# Substitutions in a minibinder against a Paenibacillus transposase

The target is a transposase from Paenibacillus: MKNHIRVNGRLLQTNKKFSALKLRQKEWIASLLRSKTISLMLEHQRQLKRPEREWILQETLFAIEQKGIWIPDCEVSRYYDSKVQQYYKSFYKQQALSEDNSSSN

The starting minibinder: QEMSDEELKAKAKAMIEALKKGDDDEFKRLFEEILGGNASEQDYELFKEVLQEFKNADDDAMEILVQFVKMVRAAKERQAQQQQQQ

In silico complex, binder last:
Amino acid sequence: MKNHIRVNGRLLQTNKKFSALKLRQKEWIASLLRSKTISLMLEHQRQLKRPEREWILQETLFAIEQKGIWIPDCEVSRYYDSKVQQYYKSFYKQQALSEDNSSSN
Amino acid sequence: QEMSDEELKAKAKAMIEALKKGDDDEFKRLFEEILGGNASEQDYELFKEVLQEFKNADDDAMEILVQFVKMVRAAKERQAQQQQQQ
């Protein structure tokens, strides 16, 4: 059977896309990635560096496995890469507003 | 001293209820109880933005929220110590 592997008696689709997950699964993963990313940016007061993003990704992949959700690791990584810039924009928007207020008065 | 996981969960749930009611004063009071005086207005607005996504959270999502609250508390406590250096 093409595009499948068998792990512990389960037949897992190797080409499964993030978009093929159930809505609740997608929302849960998105919440987890966003929460971890924003909390770490609040700590460092800057966007995250590659090791920090990889750490968040690995923690998220572990949580996905513990939930029994099947999705290839690369699909979660691609999803995270597509969203992380949005989280950075929110952080820098608030930072820029704070800095600009000092010169307008 | 330190706030227990049970206390944090209760306060996080109370914050979600405040968001649902539109009770901004109660939300801010709870935020300040959780983070003390260590949080900036930027922190508050980002924190509030994240919590908006938990309004309809199930038990699994509530665990993510509690983890988020714990991480932000730890980050702000470290920043407060750094600012108090002599």
């Amino acid at each position: 059977m093409k595009n499948h592997i068998r792990v512990n008696g389960r037949l897992l689709q190797t080409n499964k896309k993030f978009s093929a997950l159930k809505l609740r699964q997608k929302e849960w993963i998105a919440s987890l990635l966003r929460s971890k990313t924003i909390s770490l940016m609040l700590e460092h007061q800057r966007q995250l560096k590659r090791p920090e993003r990889e750490w968040i990704l690995q923690e998220t992949l572990f949580a996905i496995e513990q939930k029994g959700i099947w999705i290839p690791d690369c699909e979660v990584s691609r999803y995270y890469d597509s969203k992380v810039q949005q989280y950075y924009k929110s952080f820098y928007k608030q930072q820029a507003l704070s800095e600009d207020n000092s010169s307008s008065n | 001293q330190e706030m227990s996981d049970e206390e944090l969960k209760a306060k996080a749930k109370a914050m979600i209820e405040a968001l649902k009611k539109g009770d901004d004063d109660e939300f801010k009071r709870l935020f300040e109880e959780i983070l003390g005086g260590n949080a900036s207005e930027q922190d508050y607005e980002l924190f509030k933005e994240v919590l908006q996504e938990f309004k309809n959270a199930d038990d699994d999502a509530m665990e993510i929220l509690v983890q988020f609250v714990k991480m932000v508390r730890a980050a702000k406590e470290r920043q407060a110590q750094q600012q108090q250096q002599q």

All structures and outcomes here are computed rather than measured, so real binding may differ.

1. We begin with binder Gln42 to Met, and the binder ends up binding better in the prediction. On helix 3, the glutamine lies against target Gln94 and Gln95 and hydrogen-bonds to the backbone of Phe91. Methionine keeps both neighbours and trades the hydrogen bond for packing against Phe91, whose aromatic ring plausibly suits a flexible, nonpolar partner. This design becomes the baseline, the best so far, on which we build.

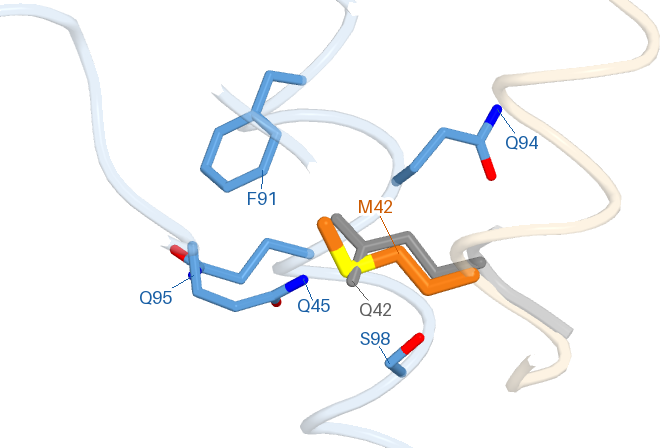
Binder Gln42 to Met, with the old side chain gray, the new one orange, and target residues including Phe91, Gln94 and Gln95 blue. Dashes in these pictures mark polar contacts in a single prediction; the text counts only contacts that most of the models share.

2. Binding is next evaluated for Arg78 to Tyr, which is predicted to hurt it. From binder helix 4, the arginine forms a salt bridge with target Glu43. Tyrosine still touches that glutamate but offers no positive charge, a likely reason for the decline. Binder Leu46 also loses contact with target Ile38.

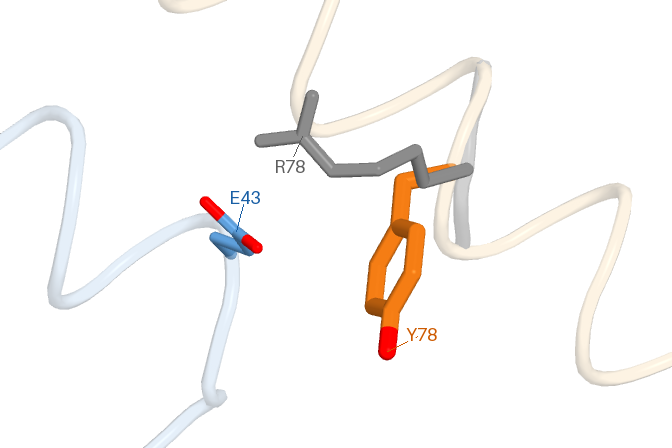
Binder Arg78 to Tyr, beside target Glu43.

3. With Glu41 to Met applied, binding to the target is expected to be reduced. Neither side chain at this position on binder helix 3 makes a lasting contact with the target, so the contacts do not explain the result. We keep Glu41.

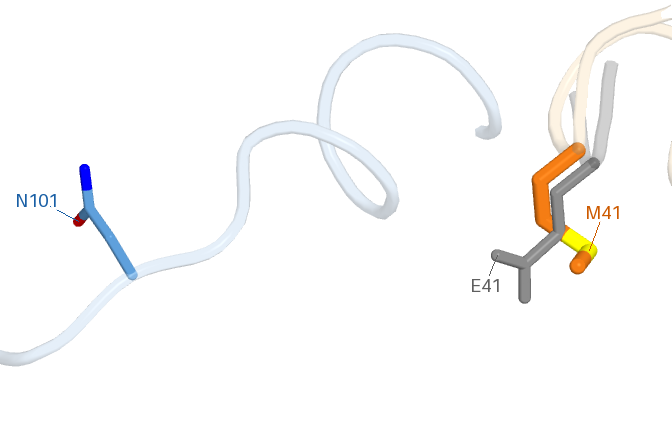
Binder Glu41 to Met, with target Asn101.

4. By the model's reckoning, the Asp60 to Ser variant is a far weaker binder than the baseline. The aspartate, on binder helix 4, forms salt bridges with target Arg24 and Lys67, whereas serine only grazes Trp28 and Lys67. This positively charged patch appears to need an acidic partner, which a neutral hydroxyl cannot replace.

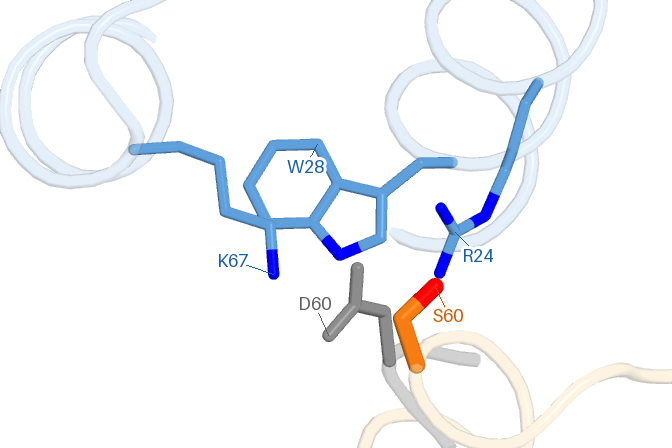
Binder Asp60 to Ser, with target Arg24, Trp28 and Lys67.

5. Leu46 to Gln, applied to this binder, yields much looser predicted binding. The leucine on helix 3 nestles among target Ile38, Leu42, Ser90, Phe91 and Gln94. With glutamine, the model cannot place the binder reliably, so we have no new contacts to read. Burying a polar amide in this largely hydrophobic patch is probably costly.

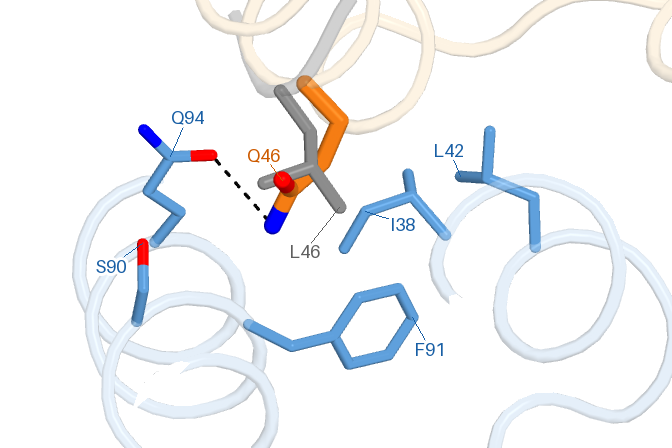
Binder Leu46 to Gln, with target Ile38, Leu42, Ser90, Phe91 and Gln94.

6. Modelled binding strength for the Met42 to Lys variant seems far lower than for the baseline. Methionine rests against target Phe91, Gln94 and Gln95, while lysine finds no stable partner, and binder Glu45 loses its contact with target Gln94. Both side chains are long and flexible, but the charged tip of lysine may prefer water to this surface.

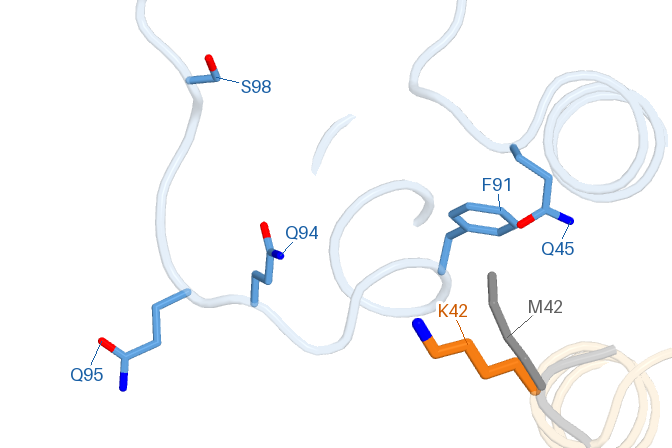
Binder Met42 to Lys, near target Phe91, Gln94 and Gln95.

7. As for Ala75 to Leu, the binder ends up with much worse computed binding. The alanine on binder helix 4 sits against target Glu43, and the leucine design has no trustworthy bound arrangement. One reasonable inference is that the helices approach too closely here to admit a bulky side chain.

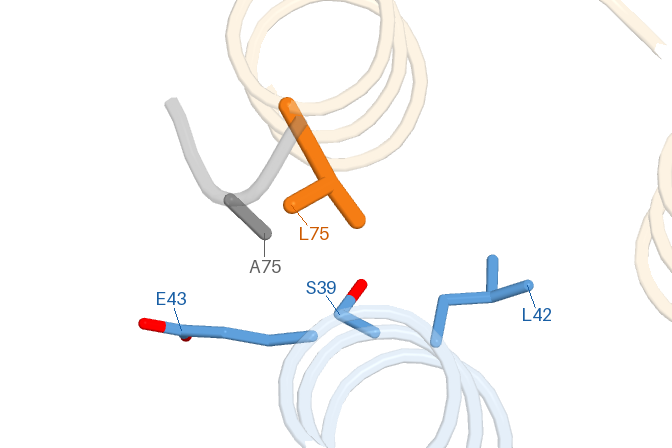
Binder Ala75 to Leu, with target Ser39, Leu42 and Glu43.

8. Binding is evaluated for Glu49 to Asp, which hurts it badly in the prediction. The glutamate on binder helix 3 forms a salt bridge with target Arg34 and a hydrogen bond with Ser90. Aspartate keeps the bridge and adds a backbone hydrogen bond to Arg34, but both it and binder Leu46 lose touch with target Ser90. That loss may be the cost, since preserving the charge is evidently not enough.

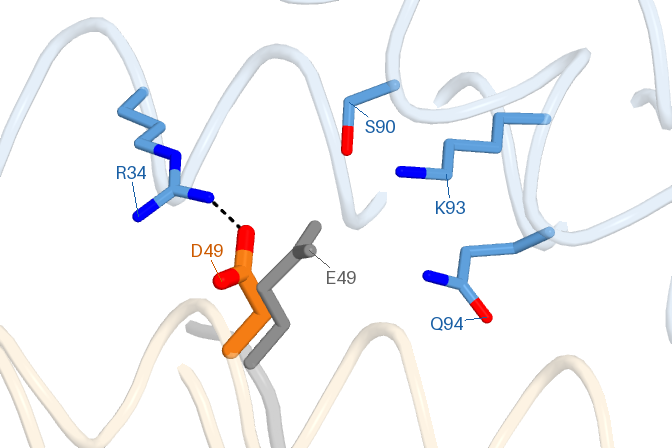
Binder Glu49 to Asp, near target Arg34 and Ser90.

9. With Met42 to Asn, Glu49 to Met and Ile64 to Leu applied together, predicted binding is greatly reduced. Binder Asn42 gains hydrogen bonds involving the backbone with target Gln95 and Ser98, but leaves Phe91. Binder Met49 touches target Ser90 without the former hydrogen bond or the salt bridge to Arg34. On helix 4, binder Leu64 keeps target Ser31 and Leu32 but loses Trp28. Elsewhere, binder Leu46 parts from target Ile38 and Ser90, and binder Asp58 from target Arg24. We cannot assign the damage to any single substitution, and none is kept.

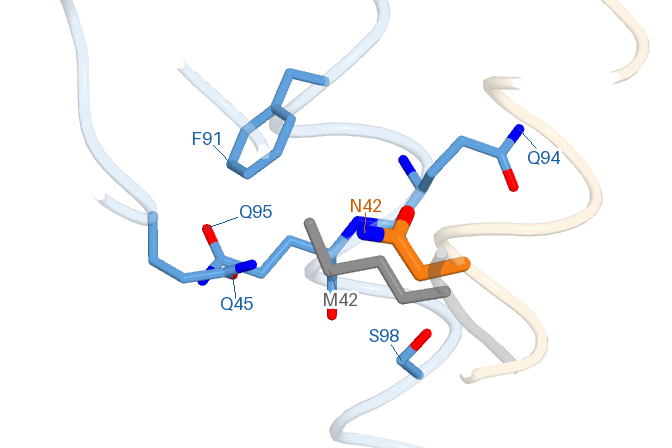
Binder Met42 to Asn, near target Phe91, Gln94, Gln95 and Ser98.

10. By the model's reckoning, the Ala61 to Gln variant is a stronger binder than the baseline. The alanine on binder helix 4 makes no consistent contact, while glutamine hydrogen-bonds to target Ser31. Its extra length presumably brings an amide within reach of a polar partner. Gln61 joins Met42 in the baseline.

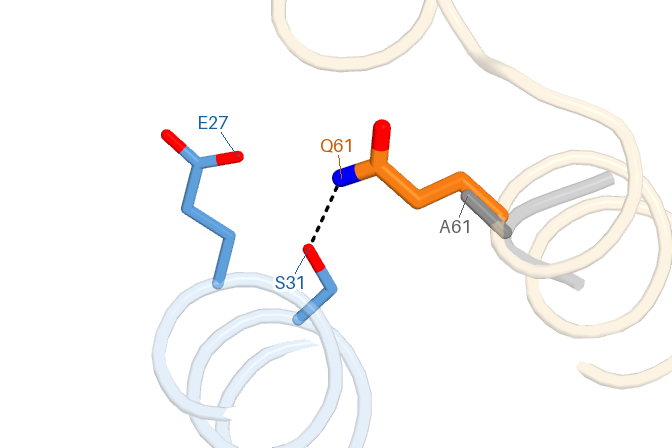
Binder Ala61 to Gln, with target Glu27 and Ser31.

11. Glu53 to Val, applied to this new baseline, yields what is predicted to be a looser binder. The glutamate on binder helix 3 hydrogen-bonds to target Ser31 and pairs with the charge of Arg34. Valine still touches Ser31 but can make neither polar interaction, which likely explains the drop. Binder Lys76 also loses its hydrogen bond to the backbone of target Leu42.

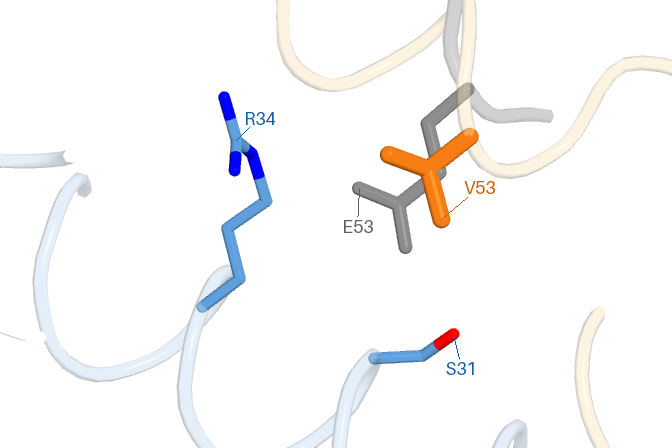
Binder Glu53 to Val, with target Ser31 and Arg34.

12. Computed binding strength for the Gln79 to Met variant seems about level with the baseline. The glutamine on binder helix 4 hydrogen-bonds to the backbone of target Leu42 and Glu43. Methionine instead lies against target Glu43 and Gln45, while binder Asp43 loses its contacts with target Leu42 and Gln45. The new packing may roughly offset the losses, and Gln79 stays.

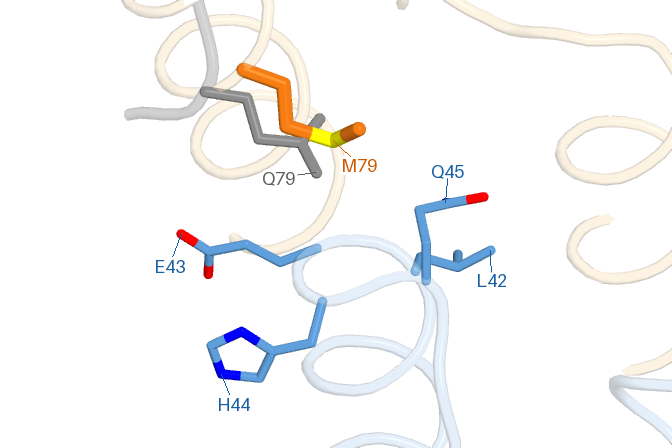
Binder Gln79 to Met, with target Leu42, Glu43, His44 and Gln45.

13. As for Arg78 to Asp, the binder ends up binding far worse in the model. The salt bridge to target Glu43 disappears, as does the hydrogen bond from binder Lys76 to the backbone of target Leu42. Recall that neutral tyrosine also hurts here. Together, these designs suggest that target Glu43 favors a positive partner and repels a negative one.

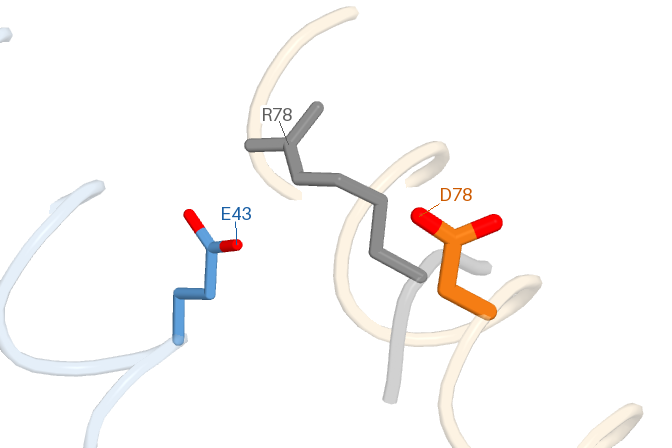
Binder Arg78 to Asp, with target Glu43.

14. Binding is evaluated for Leu46 to Val, which is predicted to help it. The smaller binder residue keeps target Leu42 and Phe91 but gives up Ser90 and Gln94, and binder Gln79 loses some contact with target Leu42 and Glu43. These losses do not explain the gain. Set beside the glutamine design, though, the result suggests that nonpolar character matters more here than size. Val46 enters the baseline.

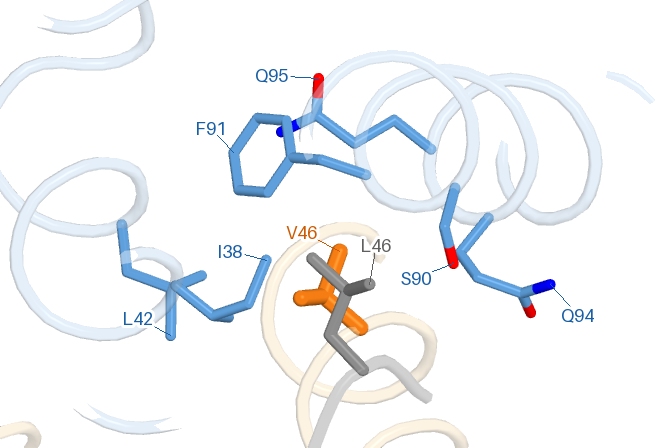
Binder Leu46 to Val, near target Leu42, Ser90, Phe91 and Gln94.

15. With Phe68 to Tyr applied, binding is expected to fall sharply. The phenylalanine on binder helix 4 lies across target Ser35, Ile38 and Ser39. With tyrosine, the model settles on no convincing complex. The only addition is a hydroxyl, so perhaps the ring fits too snugly to leave room for it, or buries it without a partner.

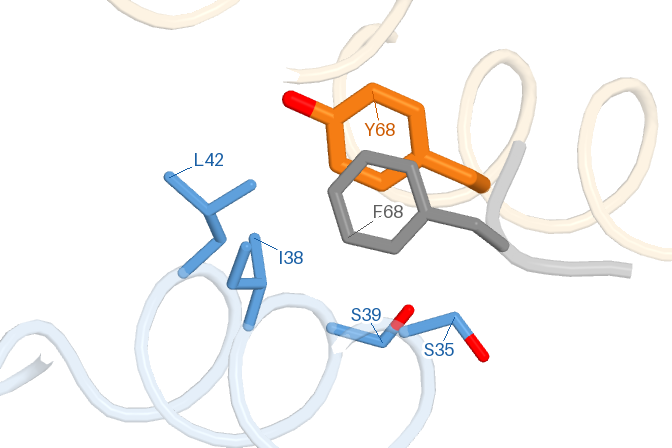
Binder Phe68 to Tyr, with target Ser35, Ile38, Ser39 and Leu42.

16. For the design combining Met42 to Gly, Glu49 to Asn and Val50 to Glu, predicted binding strength seems higher than for the baseline. All lie on binder helix 3, whose contacts have shifted by now: Met42 meets target Gln95 and Ser98, and Glu49 only target Gln94. Binder Gly42 merely brushes the methionine's partners, while Asn49 keeps target Gln94 and hydrogen-bonds to Ser90. Binder Glu50 retains the valine's contact with target Ile38 and adds a salt bridge to Arg34. Meanwhile, binder Glu53 releases target Ser31 and Arg34, and binder Gln67 gains a hydrogen bond to target Lys36. The rearranged polar contacts may be responsible, but no substitution is tested alone, and all are carried forward together.

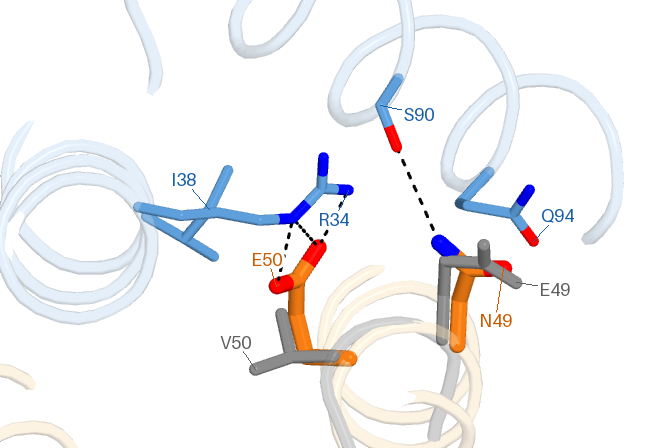
Binder Glu49 to Asn and Val50 to Glu, with target Arg34, Ile38, Ser90 and Gln94.

The best design overall is therefore design 16, carrying Gly42, Val46, Asn49, Glu50 and Gln61. It is predicted to bind far better than the starting minibinder, with a confidently modelled interface.

Its sequence: QEMSDEELKAKAKAMIEALKKGDDDEFKRLFEEILGGNASEGDYEVFKNELQEFKNADDDQMEILVQFVKMVRAAKERQAQQQQQQ

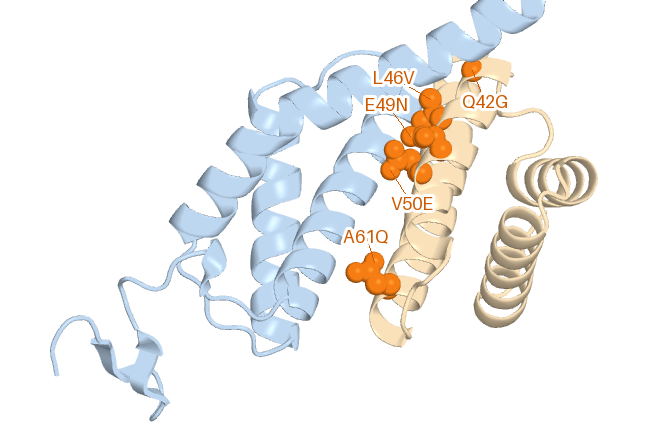
The whole final complex, with the target pale blue, the binder pale orange and side chains that differ from the start as orange spheres.

So what does this target want? At the centre, the predictions favor nonpolar side chains of the right size on binder helices 3 and 4. Val46 meets target Leu42 and Phe91, Phe68 covers target Ser35, Ile38 and Ser39, and small Ala75 fits against target Glu43. Binder Ile64, Met71 and Val72 extend this surface, though none is tested on its own.

Around that centre, the predictions favor complementary charges and hydrogen bonds: an acid at binder position 60 for target Arg24 and Lys67, a positive residue at 78 for target Glu43, and glutamine at 61 for target Ser31. The best design also offers Glu50 to target Arg34 and Asn49 to target Ser90, an arrangement supported only in combination with Gly42.

The predictions argue against removing or reversing the charges at binder positions 60 and 78, adding polar groups at 46 or 68, and adding bulk at 75. They also disfavor methionine at 41, lysine at 42, aspartate at 49 and valine at 53. Even a conservative substitution can carry a large predicted cost against this target.